# Refining a nanobody against acylphosphatase

The target is an acylphosphatase from Chitinophagaceae, or possibly one domain of that protein. The site is mostly helical and mixes nonpolar side chains with polar and charged ones. Every structure and binding effect described here comes from computation, not experiment.

Target sequence: MIKTVNITVYGKVQGVFYRASAKQMADNLGIQGWVKNTSQGNVAILATGDEFALQQFISWCKQGPSRALVTDVEINYCDTVLITGFTIIR

Starting nanobody: EVQLVESGGGLVQPGGSLRLSCAASGGTSANDMDGWFRQAPGKEREFVAAINYAYGLIAYADSVKGRFTISADNSKNTAYLQMNSLKPEDTAVYYCAKRDVSGRIDWGQGTLVTVSS

Predicted structure:
Amino acid sequence: MIKTVNITVYGKVQGVFYRASAKQMADNLGIQGWVKNTSQGNVAILATGDEFALQQFISWCKQGPSRALVTDVEINYCDTVLITGFTIIR
Amino acid sequence: EVQLVESGGGLVQPGGSLRLSCAASGGTSANDMDGWFRQAPGKEREFVAAINYAYGLIAYADSVKGRFTISADNSKNTAYLQMNSLKPEDTAVYYCAKRDVSGRIDWGQGTLVTVSS
Repeated sequence: MIKTVNITVYGKVQGVFYRASAKQMADNLGIQGWVKNTSQGNVAILATGDEFALQQFISWCKQGPSRALVTDVEINYCDTVLITGFTIIR
Repeated sequence: EVQLVESGGGLVQPGGSLRLSCAASGGTSANDMDGWFRQAPGKEREFVAAINYAYGLIAYADSVKGRFTISADNSKNTAYLQMNSLKPEDTAVYYCAKRDVSGRIDWGQGTLVTVSS
């Protein structure tokens, strides 16, 4: 079953290769969507995938790349959004 | 056609332990993930734990982290969920699921776990 989730990642998460690492993990798990930096200093992600892939991706998001310091991750499920590929939005 | 059979459910007192098993039969091809989900009465099914074999990733729901351990024995096509320090809130029907390399997910029929005094 395919679901879509909005993820907001808080902490020291910009300028630490978070978006590039998130794209690599999403591609490996078969997750579609996008990732971007927010003006508030956070990372925002839209992720569409199966229940297994999403939970693995969310678990990864709580850790992030080695240089990130993730302090919180907010998860909100939403209406399914079908997207091709996983892209970094600048 | 893969069939998944859960076992190990039952009635246990708070603080107790149970070990769930998920055996696959029917000419299983390689799967890339094993997982456990649960559904309490009146609630939506929720994720419990998963192993991704392709990338060596293990994920747990926050509510079970530190108490539950997922593992597998590939020689027996069997996944396990060791549940320790059980709480009444863990009462649910537990479902195993397996995802193959093509992305197909198969579900078991579920095993009931009741945690009550």

Residues are numbered sequentially along each chain, not by an antibody scheme. The target's helices contribute Met25, Asn28, Leu29, Glu51, Phe52, Ala53, Gln55, Gln56, Ser59 and Lys62, and a strand adds Asp50. All mutations are in the nanobody, and each mutant is built from and compared with the best design so far.

## 1. Tyr53→Leu and Ile58→Phe

Both positions lie in CDR2. Tyr53 has no lasting target contact, while Ile58 grazes the target's Gln56 and Ser59. The pair is predicted to boost binding and is carried forward.

Leu53 stays clear of the target, but Phe58 makes a backbone hydrogen bond to target Ser59. Nanobody Leu57 also reaches target Trp60, while the salt bridges to target Glu51 and Lys62 disappear. The loop may sit better, though neither mutation can be credited alone.

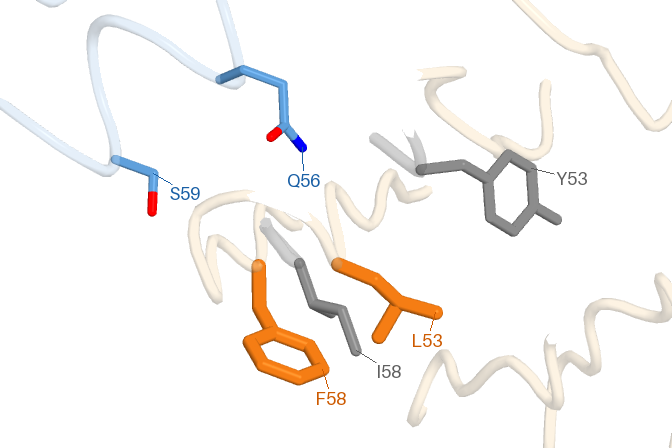
Ile58→Phe and Tyr53→Leu with target Gln56 and Ser59; close-ups show old side chains in gray, new ones in orange and target residues in blue. Only one of the repeated predictions is pictured each time, with dashes for its possible hydrogen bonds; only those that persist from model to model count as bonds in the text.

## 2. Gly35→Val and Phe58→Arg

Gly35 in CDR1 brushes the target's Phe52, and Phe58 holds the backbone bond to its Ser59. The mutant is a far poorer predicted binder and is dropped.

No reliable complex emerges. Valine may crowd a tight space, or arginine's charge may suit CDR2 badly.

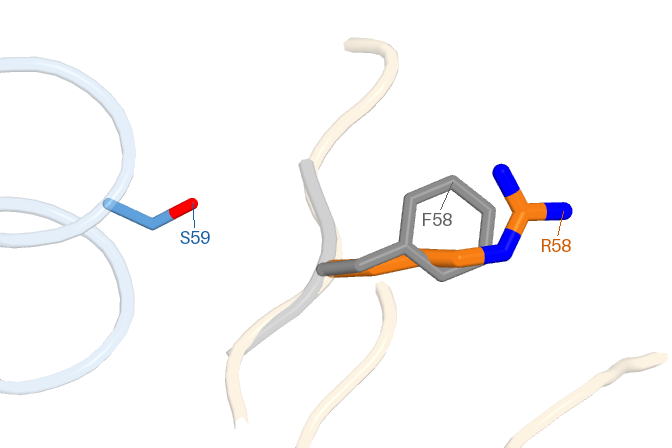
Phe58→Arg, overlaid on the earlier pose, with target Ser59.

## 3. Asp34→Thr, Gly35→Met and Tyr55→Ile

In CDR1, Asp34 and Gly35 skim target Phe52. Tyr55 in CDR2 lies against target Met25 and Asn28, hydrogen bonding to the latter. This mutant ranks far lower and is discarded.

Its placement is uncertain. Added bulk at position 35 is again a suspect, but the other mutations could contribute.

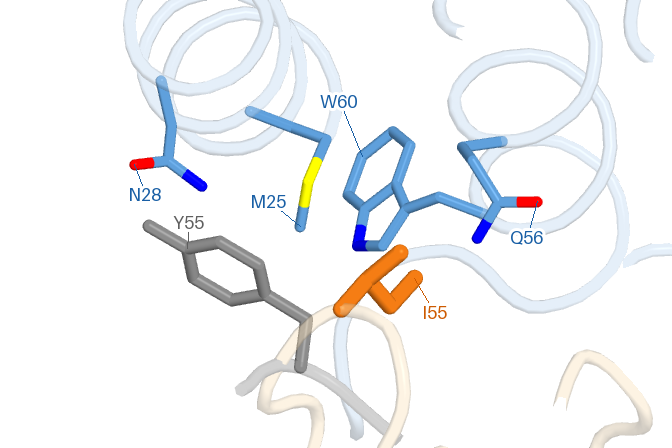
Tyr55→Ile with target Met25, Asn28, Gln56 and Trp60.

## 4. Phe58→Tyr

This adds a hydroxyl to the CDR2 residue whose backbone binds target Ser59. Predicted binding is essentially unchanged, so phenylalanine stays.

Tyr58 makes the same bond, and its hydroxyl finds no evident partner on the target.

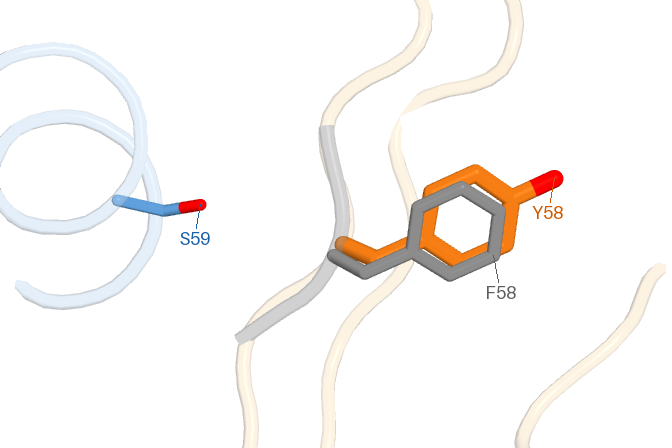
Phe58→Tyr with target Ser59.

## 5. Asn31→Ser, Met33→Gln and Tyr55→Phe

In CDR1, Asn31 has no steady partner, while Met33 rests against target Leu29, Phe52 and Gln56. Tyr55 still meets target Met25 and Asn28. The modelled interaction gets stronger, and all three mutations are kept.

Gln33 gives up target Leu29 but retains Phe52 and Gln56, now hydrogen bonding to the latter. Nanobody Asn52 also bonds to that glutamine, while the backbone bond from nanobody Ala50 goes. Phe55 keeps its packing without the hydrogen bond, Ser31 makes no stable contact, and nanobody Asp62 regains its salt bridge to target Lys62. Better amide pairing around target Gln56 is a plausible, unisolated cause.

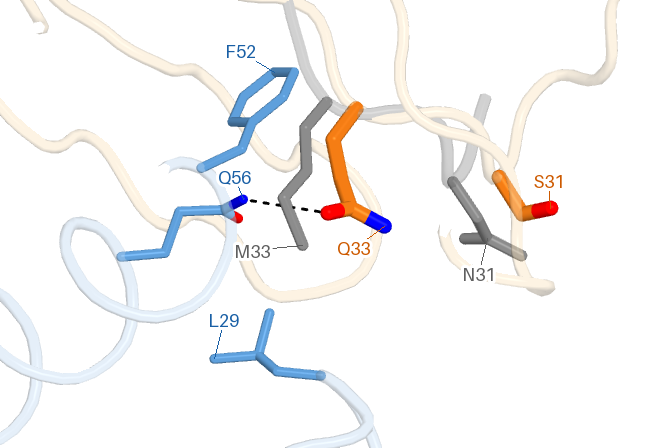
Met33→Gln and Asn31→Ser with target Leu29, Phe52 and Gln56.

## 6. Leu57→Ile

Leu57 in CDR2 contacts the target's Met25 and Trp60. Its isomer is predicted to strengthen binding, giving a new best design so far.

Ile57 keeps target Met25 and trades Trp60 for Gln56. Branching closer to the backbone probably fits this surface better. The gain comes even though the salt bridge to target Lys62 is lost and nanobody Lys65 approaches that like charge.

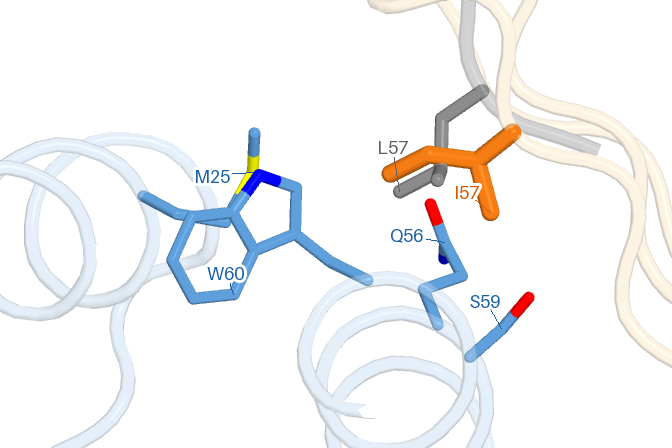
Leu57→Ile with target Met25, Gln56, Ser59 and Trp60.

## 7. Gly35→Gln and Arg99→Ile

Gly35 sits at the edge of target Phe52. Arg99 in CDR3 forms a salt bridge with target Asp50, hydrogen bonds to the Leu29 backbone and lies along Asp50, Phe52 and Ala53. The mutations are predicted to diminish binding sharply and are rejected.

No dependable pose remains. Isoleucine cannot supply arginine's polar bonds, but enlarging position 35 might be enough to explain the result.

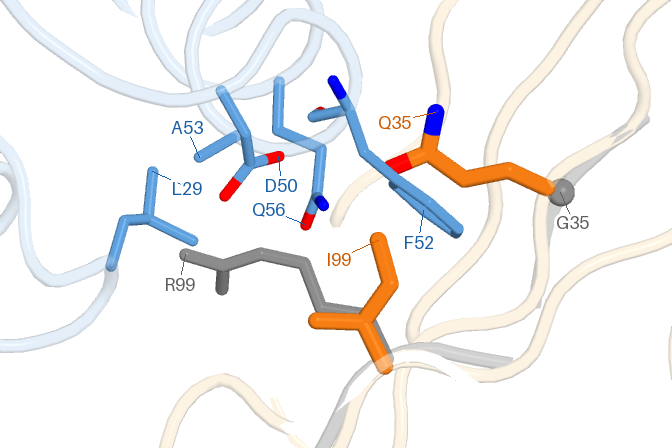
Arg99→Ile and Gly35→Gln, overlaid on the earlier pose, with target Leu29, Asp50, Phe52, Ala53 and Gln56.

## 8. Phe58→Thr and Ala59→Val

Phe58 bonds to target Ser59, and its CDR2 neighbour Ala59 lightly meets target Gln55, Gln56 and Ser59. The modelled interaction gets much weaker, and neither mutation is kept.

Val59 presses against those residues, but Thr58 loses the backbone bond. Nanobody Gln33 stops packing against target Gln56, and nanobody Phe55 leaves Met25. Valine may wedge the loop away, or threonine may reshape it.

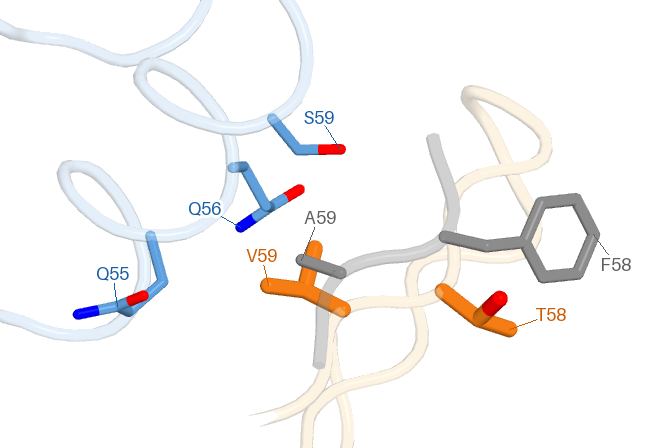
Ala59→Val and Phe58→Thr with target Gln55, Gln56 and Ser59.

## 9. Ala59→Leu

Here Ala59, which just reaches the target helix at Gln55, Gln56 and Ser59, changes alone. The mutant ranks far lower, so alanine stays.

The nanobody cannot be placed with confidence. The light contact probably reflects a narrow gap with no room for leucine.

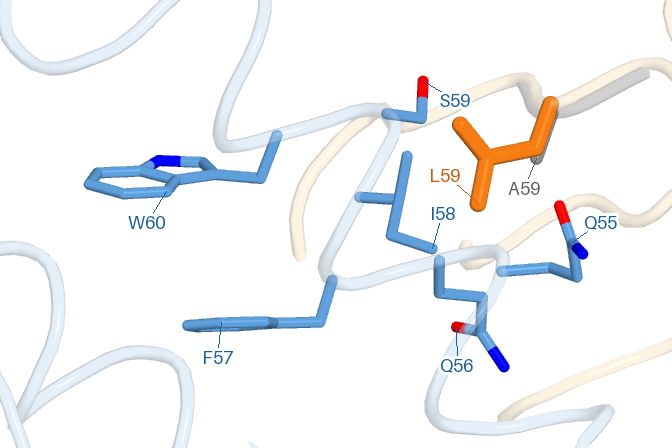
Ala59→Leu, overlaid on the earlier pose, with target residues Gln55 through Trp60.

## 10. Phe55→Leu

Phe55 in CDR2 leans on target Met25 and Asn28. The mutant ranks about level, and phenylalanine is retained.

Leu55 keeps target Asn28 and exchanges Met25 for Leu29. This patch seems to accept either nonpolar shape.

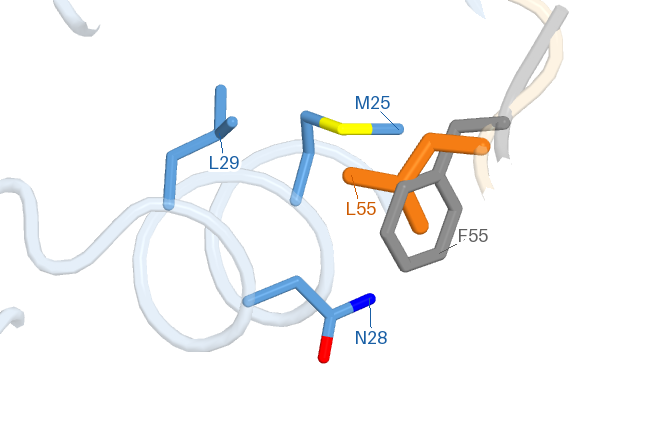
Phe55→Leu with target Met25, Asn28 and Leu29.

## 11. Gly35→Leu, Asn52→Asp and Phe55→Leu

Gly35 borders target Phe52, Asn52 in CDR2 hydrogen bonds to target Gln56, and Phe55 covers target Met25 and Asn28. The combination is predicted to weaken binding greatly and is set aside.

No convincing complex forms. Leu55 was tolerated alone, so suspicion falls on bulk at position 35 or the new charge at nanobody position 52.

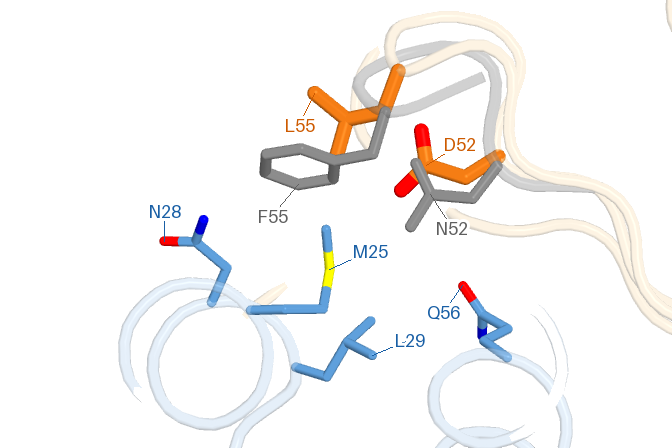
Phe55→Leu and Asn52→Asp, overlaid on the earlier pose, with target Met25, Asn28, Leu29 and Gln56.

## 12. Phe55→Gln, Phe58→His and Ile105→Arg

Phe55 contacts target Met25 and Asn28, Phe58 bonds to target Ser59, and Ile105 in CDR3 rests on target Phe52. The result is a much poorer predicted binder and goes no further.

Its pose is unresolved. All three side chains become more polar, which may cost nonpolar packing, but their effects cannot be separated.

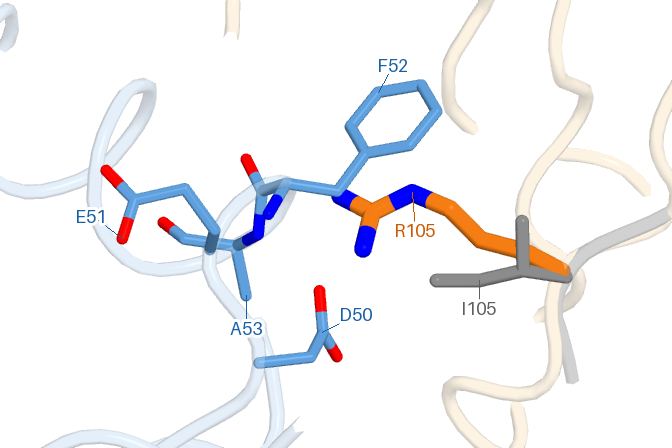
Ile105→Arg, overlaid on the earlier pose, with target Asp50, Glu51, Phe52 and Ala53.

## 13. Asp34→Glu, Ala50→Leu and Phe58→Met

Asp34 grazes target Phe52, Ala50 in CDR2 sits against that ring, and Phe58 bonds to target Ser59. The mutant ranks lower and is not adopted.

Glu34 remains peripheral and Met58 preserves the backbone bond. Leu50 extends its contacts to target Gln55 and Gln56, but nanobody Ile57 loses target Met25. The larger residue at position 50 may displace CDR2.

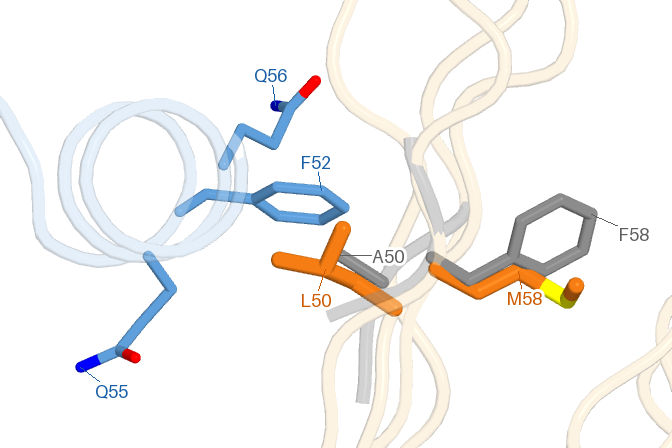
Ala50→Leu and Phe58→Met with target Phe52, Gln55 and Gln56.

## 14. Gly35→Met and Phe58→Tyr

Gly35 lies beside target Phe52, while Phe58 provides the bond to target Ser59. Predicted binding diminishes steeply, and the pair is dropped.

The model finds no trustworthy arrangement. Since Tyr58 alone was neutral in an earlier design, Met35 is the likely cause, probably through crowding.

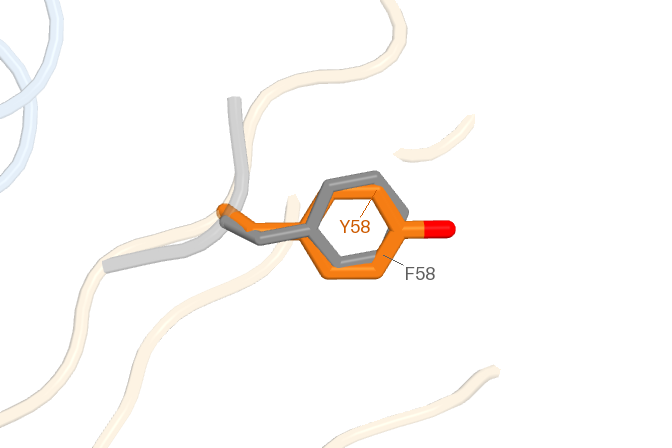
Phe58→Tyr, overlaid on the earlier pose, with no target residue near enough to draw.

## 15. Asn52→Leu

Nanobody Asn52 hydrogen bonds to the target's Gln56. With leucine there, the modelled interaction gets far weaker, so asparagine stays.

Leu52 still touches that glutamine but cannot hydrogen bond through its side chain. Because the residues are similar in size, this single mutation suggests that the amide matters.

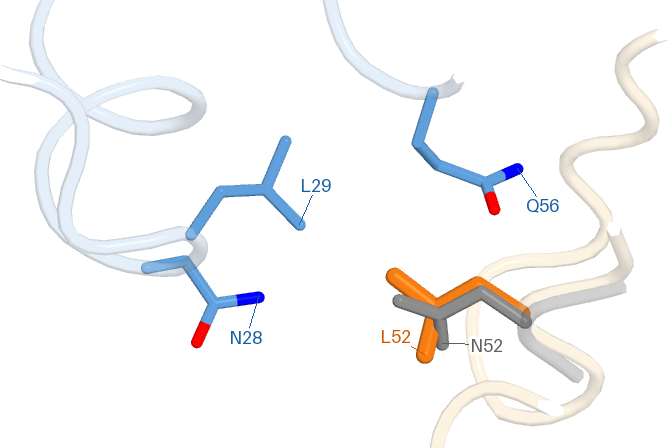
Asn52→Leu with target Asn28, Leu29 and Gln56.

## 16. Asp34→Asn and Gly35→Ala

Both CDR1 residues make only glancing contact with target Phe52. The mutant is a poorer predicted binder and is passed over.

Asn34 stays marginal. Ala35 now meets target Phe52 and nanobody Phe37 reaches target Glu51, but nanobody Ala50 loses the ring. Even a methyl group may shift the fit, although removing the charge at position 34 could also matter.

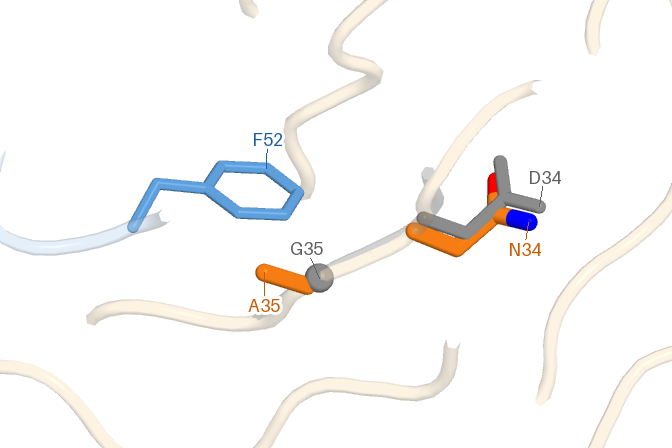
Gly35→Ala and Asp34→Asn with target Phe52.

## 17. Gln33→Leu and Phe58→Thr

Gln33 contacts target Phe52 and hydrogen bonds to target Gln56, while Phe58 bonds to target Ser59. These mutations are predicted to weaken binding severely and are rejected.

Leu33 adds target Ala53, and Thr58 keeps the backbone bond this time. Target Gln56 loses its hydrogen bonds to nanobody positions 33 and 52, though it gains one to the backbone of nanobody Ala50. Nanobody Arg99 also packs less against target Asp50. Lost amide pairing may be responsible, but Thr58 also appeared in mutant 8 and may share the blame.

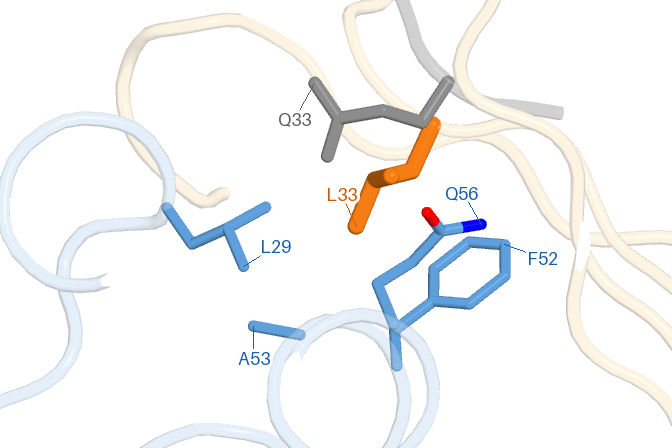
Gln33→Leu with target Leu29, Phe52, Ala53 and Gln56.

## 18. Ala59→Tyr and Ala97→Leu

Ala59 skims target Gln55, Gln56 and Ser59, and Ala97 in CDR3 abuts target Phe52. The mutant ranks far lower and is discarded.

No credible pose is found. Tyrosine probably overfills position 59, as leucine seemed to, leaving the effect of Leu97 unknown.

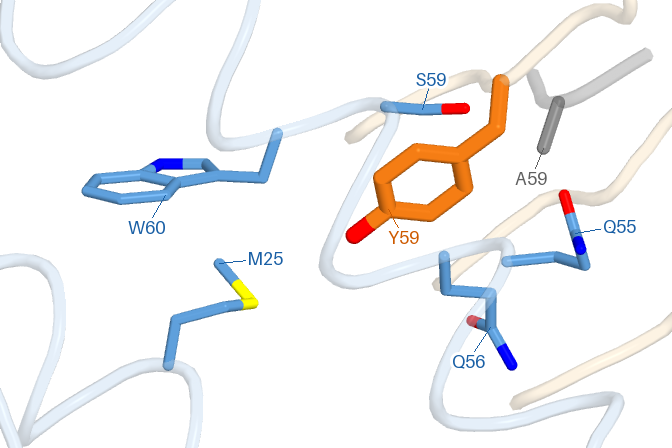
Ala59→Tyr with target Met25, Gln55, Gln56, Ser59 and Trp60.

## What the target favors

The best design overall is mutant 6, carrying Asn31→Ser, Met33→Gln, Tyr53→Leu, Tyr55→Phe, Leu57→Ile and Ile58→Phe. It is a far better predicted binder than the starting nanobody, with a confidently modelled interface.

Final sequence: EVQLVESGGGLVQPGGSLRLSCAASGGTSASDQDGWFRQAPGKEREFVAAINLAFGIFAYADSVKGRFTISADNSKNTAYLQMNSLKPEDTAVYYCAKRDVSGRIDWGQGTLVTVSS

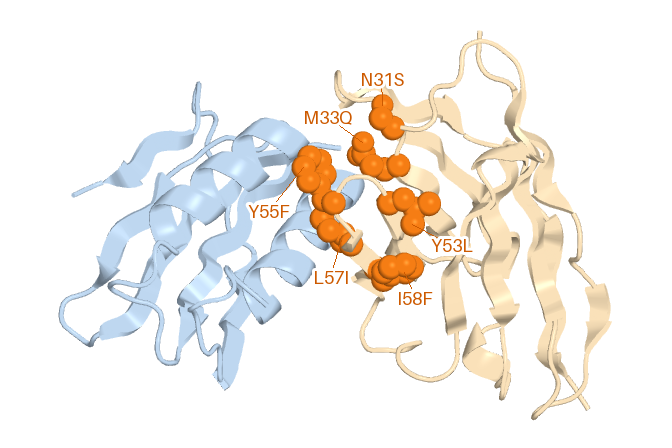
The final complex, with the target pale blue, the nanobody pale orange and side chains that differ from the start as orange spheres.

The predictions favor enclosing target Phe52 with nanobody Phe37, Ala50, Ala97 and Ile105, together with Gln33 and Arg99. That arginine also pairs with target Asp50, although its contribution is never isolated. Target Gln56 appears to want neutral amide partners at nanobody positions 33 and 52, with the clearest evidence for Asn52.

Elsewhere on the nanobody, the models favor isoleucine at 57 and phenylalanine or leucine at 55, facing the target's Met25 and Asn28 patch. Phenylalanine or tyrosine suits position 58, whose backbone binds target Ser59, and framework Phe47 rests against target Gln55. Salt bridges to target Glu51 and Lys62 seem dispensable.

Above all, the predictions argue against enlarging nanobody Gly35 or Ala59, or making Asn52 nonpolar. On this target, a light contact may mark a space that is already full.